Q: The target is a DUF2147 domain-containing protein from Sphingomonadales.

Target sequence: MKIRLFAIAASALVLSAAAPAQPAAGLQGEWRNTKNTVHMKLAPCGKSLCGTVTWAAEQQRADARKGSGRDLIGSVLLRDLQKGSDGTWRGKVFVPDINTSASGTVTQLSGDLIRVSGCTLLGIVCKTQHWHRIK

Starting nanobody: QVQLQESGGGLVQAGGSLRLSCVASGRTSSIANSVWFRQAPGKERKFVAAISDTKTLYAESVKGRFTISRDNAKNTVHLQMNSLKPEDTAVYYCHSKFVGDDDYYWGKGTQVTVSS

A: All structures and binding changes here are computed predictions, unconfirmed by measurement.

Q: What does D53E+D102T do to the nanobody? D53 has no stable target contact, and D102 in CDR3 rests against target Q129.

A: Predicted binding is weaker, so the starting design remains the parent. No reliable pose emerges to show which substitution is responsible.

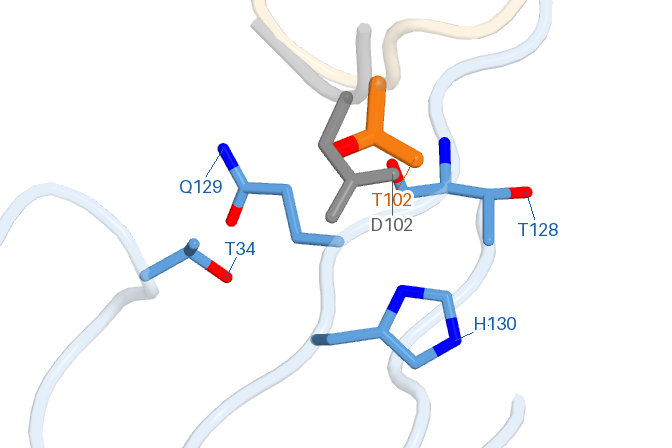
D102T is overlaid on the parent's pose, with the old side chain gray, the new one orange, and target T34, T128, Q129 and H130 blue. These views use one predicted model apiece and draw its polar contacts as dashes; the text follows the consensus of the predictions, so the two can differ.

Q: And A50L+L57F+Y104Q? In CDR2, A50 grazes target V125 and L57 contacts target L121 and I124. Y104 in CDR3 lies against target V125 and K127.

A: This design is predicted to bind much worse, and its placement is uncertain. Crowding in CDR2 or loss of the tyrosine ring could contribute.

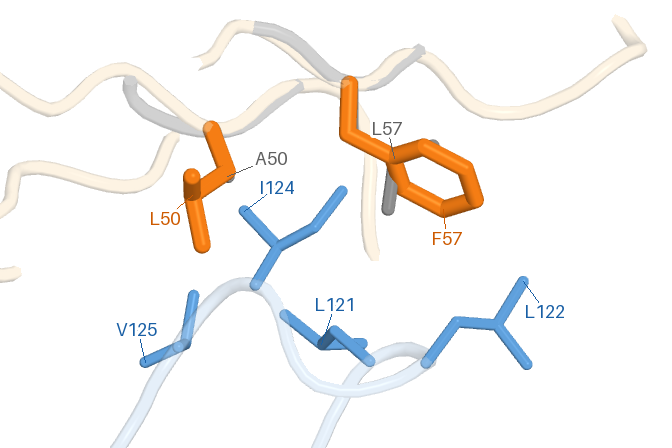
L57F and A50L are overlaid on the parent's pose beside target L121, L122, I124 and V125.

Q: What about V35I+S52V? V35 in CDR1 contacts target V125, and S52 in CDR2 brushes target I124.

A: Predicted affinity increases, making this the parent. I35 still meets target V125 and V52 lightly touches I124 and V125, although binder Y104 loses its V125 contact. Extra nonpolar surface plausibly suits this hydrophobic strand, but neither substitution is isolated.

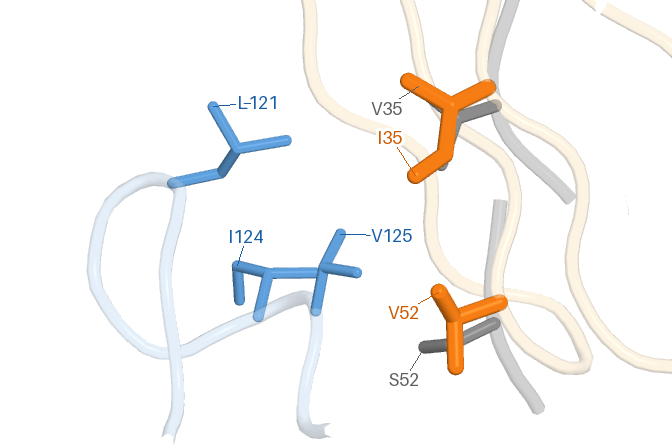
V35I and S52V appear with target L121, I124 and V125.

Q: How does A50D+Y105D fare? A50 skims target V125, while Y105 in CDR3 hydrogen-bonds to target K35.

A: Predicted binding is far weaker, with no dependable pose. A carboxylate beside hydrophobic residues may be costly to bury, and the shorter D105 may not reach the target lysine.

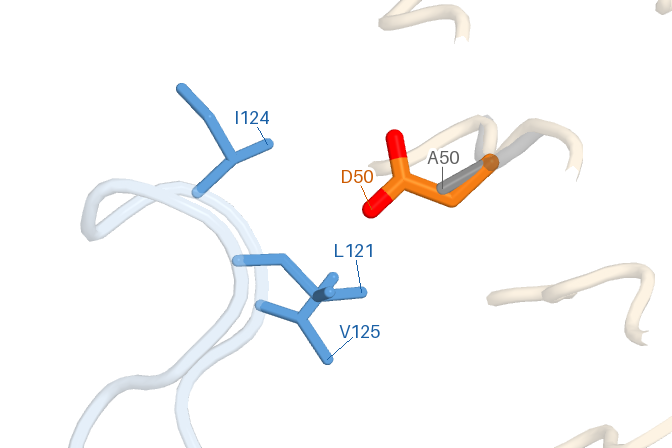
A50D is overlaid on the parent's pose near target L121, I124 and V125.

Q: And A50H+Y104W, where A50 grazes target V125 and Y104 leans on target K127?

A: It is predicted to bind more weakly. W104 keeps the K127 contact, H50 just reaches target I124, and binder L57 loses target L121. Histidine may disturb the neighboring packing, though the tryptophan could also matter.

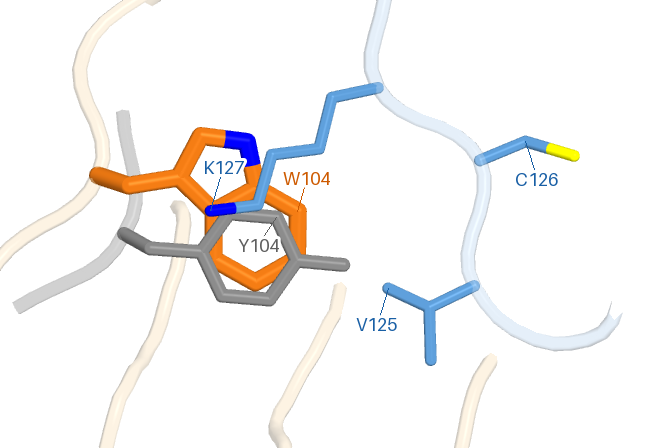
Y104W appears with target V125, C126 and K127.

Q: What happens with L57Y+Y104K? L57 sits against target L121 and I124, and Y104 against target K127.

A: Predicted affinity decreases sharply. Without a trustworthy pose the reasons are tentative: the new lysine may repel target K127, and tyrosine may fit poorly in leucine's place.

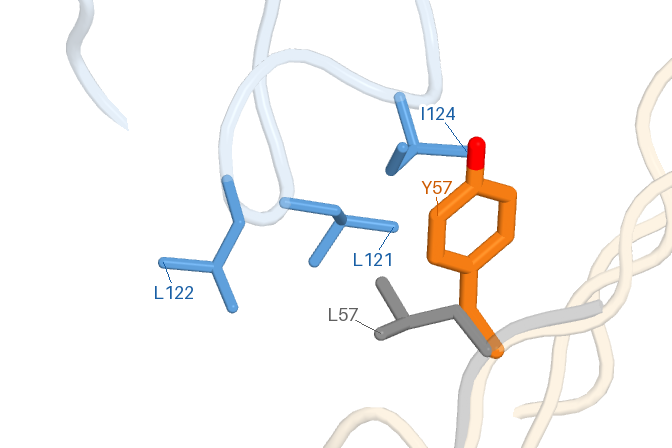
L57Y is overlaid on the parent's pose beside target L121, L122 and I124.

Q: What about N33T+V52N+D102E? N33 in CDR1 has no lasting contact, V52 brushes target I124 and V125, and D102 now only skims target T128, Q129 and H130.

A: The design is predicted to bind more tightly and becomes the parent. T33 contacts target V125, while N52 meets target I124 and hydrogen-bonds to its backbone. E102 lies against target Q129 and H130, hydrogen-bonding to the histidine's backbone and side chain, probably helped by glutamate's longer reach. Binder Y104 also gains packing with target V125 and C126 and a hydrogen bond to the C126 backbone. The credit belongs to the combination.

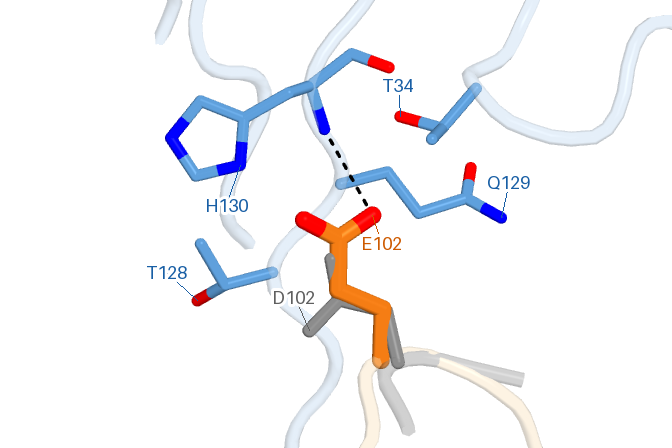
D102E appears with target T34, T128, Q129 and H130.

Q: And T56F+D103Y? T56 in CDR2 grazes target I124, and D103 in CDR3 packs against target K35 in a salt bridge.

A: This one is predicted to bind worse. F56 remains peripheral, and Y103 touches K35 without pairing with its charge, a likely cost. Binder E102 also loses packing with target H130. New contacts from binder E44 to target N99 and binder L57 to target L122 apparently fail to compensate.

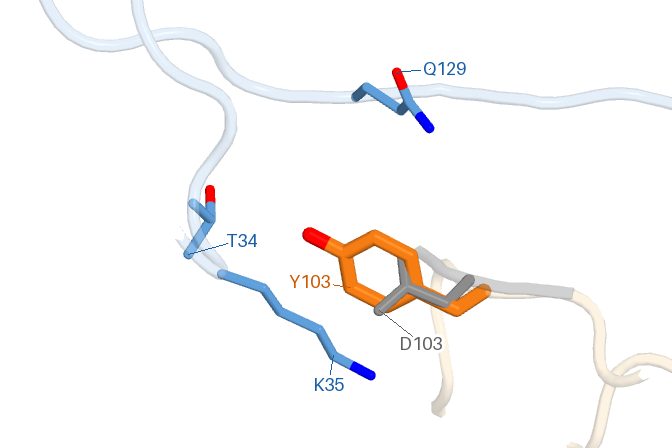
D103Y appears with target T34, K35 and Q129.

Q: What does I35V+N52S+E102D do? I35 contacts target V125, while N52 and E102 hydrogen-bond to target I124 and H130, respectively.

A: Predicted affinity decreases. V35 and S52 make only glancing contacts, and D102 rests on target T128 without bonding to H130. Although binder L57 gains target L122, the shorter side chains seem to reach their partners less well.

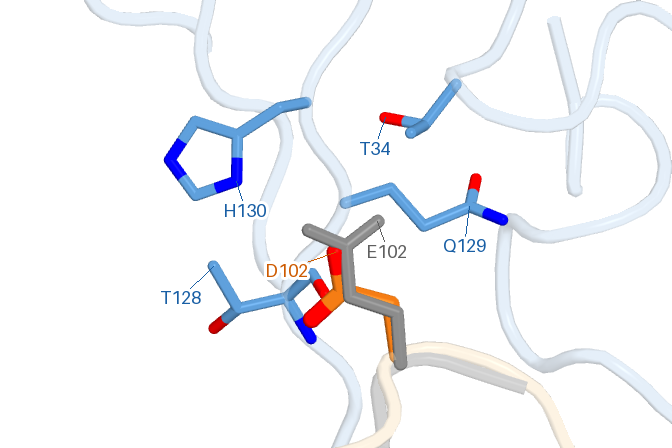
E102D appears with target T34, T128, Q129 and H130.

Q: How about A50P+D53R in CDR2? A50 lightly touches target I124 and V125, and D53 has no steady partner.

A: Predicted binding is stronger, and both substitutions pass into the parent. P50 nestles against target L121, I124 and V125, while R53 makes no stable contact. Binder L57 shifts from target I124 to L122, and framework E44 hydrogen-bonds to target N99. Proline's compact nonpolar ring may fill a space that suits leucine, histidine and aspartate poorly, though R53 could contribute too.

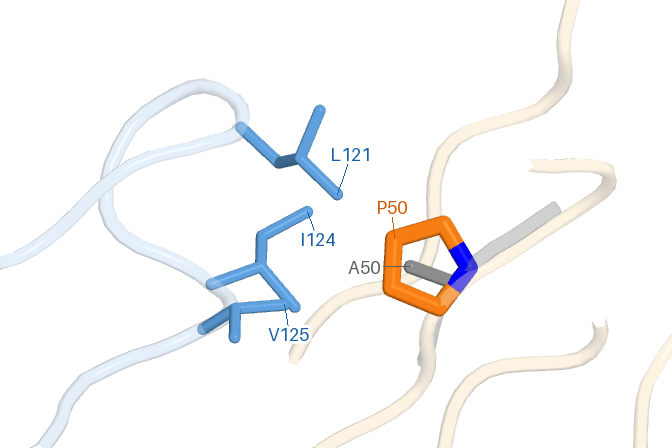
A50P appears with target L121, I124 and V125.

Q: And P50A+K55Y? P50 contacts those three hydrophobic target residues, and K55 in CDR2 lies along target I124.

A: The design is predicted to bind more weakly. Y55 keeps the I124 contact and binder L57 regains it, but A50 only brushes the patch. Since R53 is retained, this supports a role for proline, although K55Y clouds the comparison.

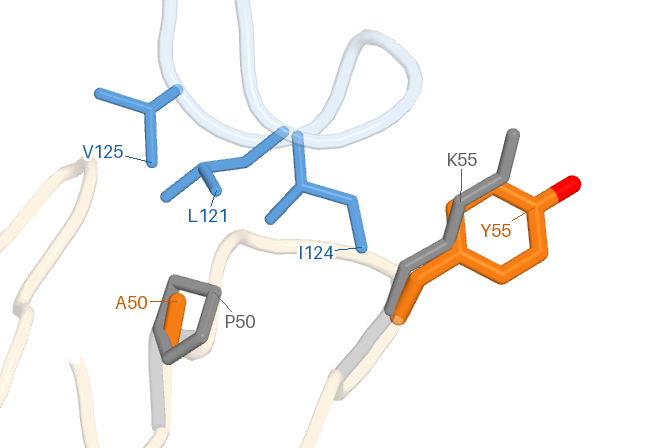
P50A and K55Y appear with target L121, I124 and V125.

Q: What about I35V+E102Y+Y104N? I35 meets target V125, E102 engages target Q129 and H130, and Y104 spans target V125 to K127, bonding to the C126 backbone.

A: A large decrease in affinity is predicted, and no reliable pose is found. Altering three contacts along one target strand probably sacrifices both packing and hydrogen bonds.

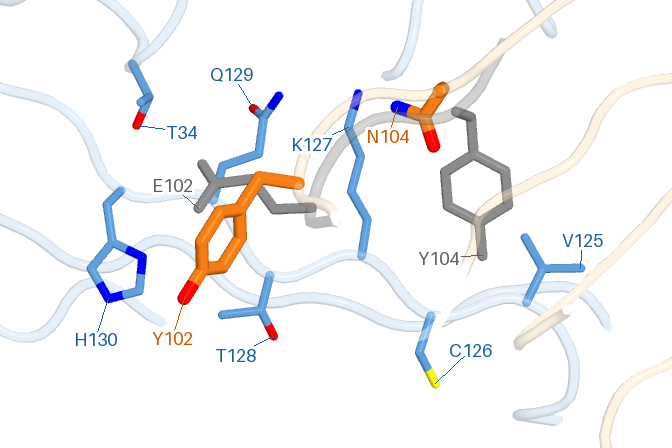
E102Y and Y104N are overlaid on the parent's pose beside target T34 and V125 through H130.

Q: How does T56S+H95L fare? T56 skims target I124, and H95 in CDR3 skims target D97 and I98.

A: It is predicted to bind worse. S56 and L95 lightly touch target I124 and I98, respectively, and framework R45 stops packing against target K66. These small changes offer no clear explanation.

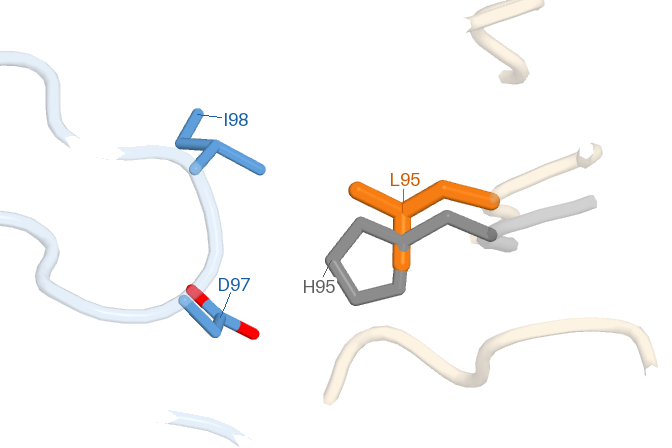
H95L appears with target D97 and I98.

Q: And T33N+N52S+E102D? T33 contacts target V125, N52 bonds to the target's I124 backbone, and E102 engages target Q129 and H130.

A: Predicted binding is much weaker. N33 merely grazes target C126, and S52 target I124. D102 keeps a hydrogen bond to target H130 but loses the backbone bond and packing, while binder Y104 no longer packs against target C126. A looser hold along the strand is the likely cause.

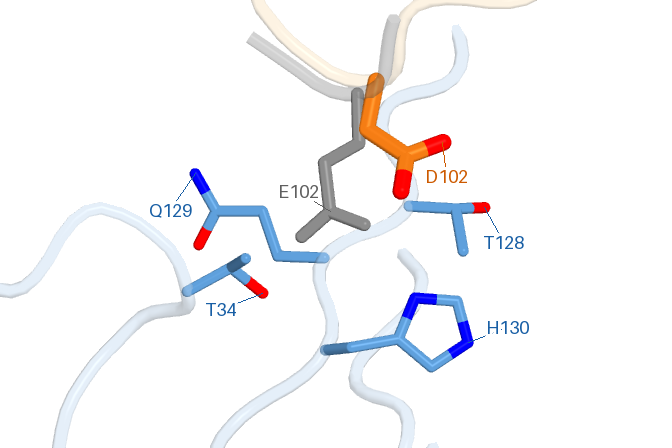
E102D is shown beside target T34, T128, Q129 and H130.

Q: What does K55Y+L57F+D103R do? K55 contacts target I124, L57 contacts target L121 and L122, and D103 pairs with target K35.

A: This design is predicted to bind far worse. Y55 retains target I124, but F57 keeps only L122. R103 forms a salt bridge with target D63 instead, and binder E102 loses its packing with target Q129 and its hydrogen bonds to H130. Reversing the charge beside target K35 may displace CDR3, though the aromatic substitutions could share the cost.

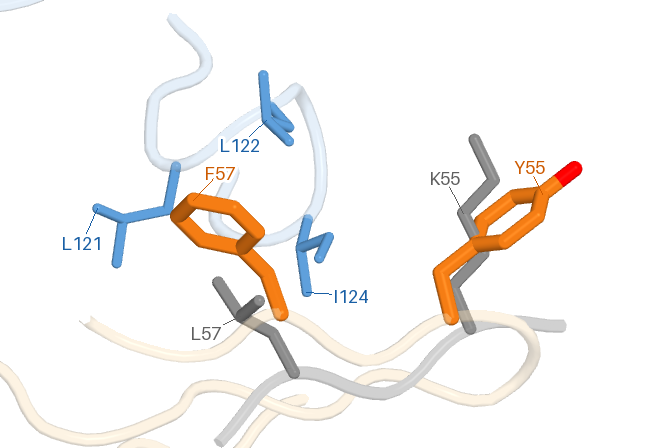
L57F and K55Y appear with target L121, L122 and I124.

Q: Which design is best overall?

A: The parent carrying N33T+V35I+A50P+S52N+D53R+D102E is predicted to bind far more tightly than the start, with a confidently modelled interface.

Its sequence: QVQLQESGGGLVQAGGSLRLSCVASGRTSSIATSIWFRQAPGKERKFVAPINRTKTLYAESVKGRFTISRDNAKNTVHLQMNSLKPEDTAVYYCHSKFVGDEDYYWGKGTQVTVSS

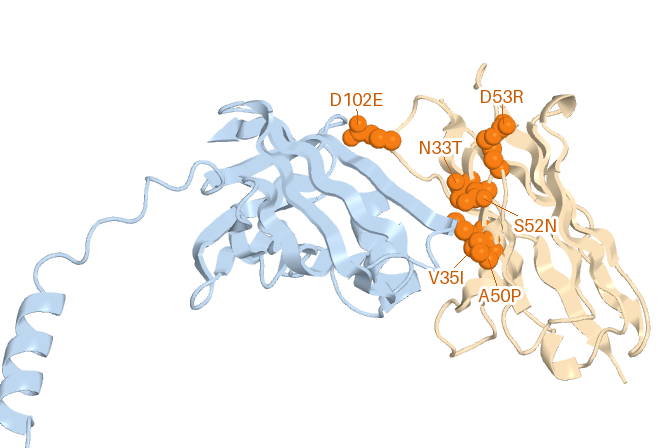
The final complex has the target in pale blue, the binder in pale orange, and side chains that differ from the start as orange spheres.

Q: What does this target want from a binder?

A: The predictions favor compact, largely nonpolar side chains against target L121, L122, I124 and V125, supplied by binder T33, I35, P50 and L57 with support from F47 and K55. They also favor residues that reach the target backbone: N52 at I124, aromatic Y104 at C126, and E102 at H130. Target K35 is met by acidic D101 and D103 and a hydrogen bond from Y105. Framework F37 and W106 cover target I98, though neither is varied.

Designs predicted to bind worse include those with bulky or charged residues at binder position 50, aromatics at 57, shorter side chains at 35, 52 and 102, or replacements for D103 or Y104. Because the substitutions all come in combinations, each single-position preference remains an inference.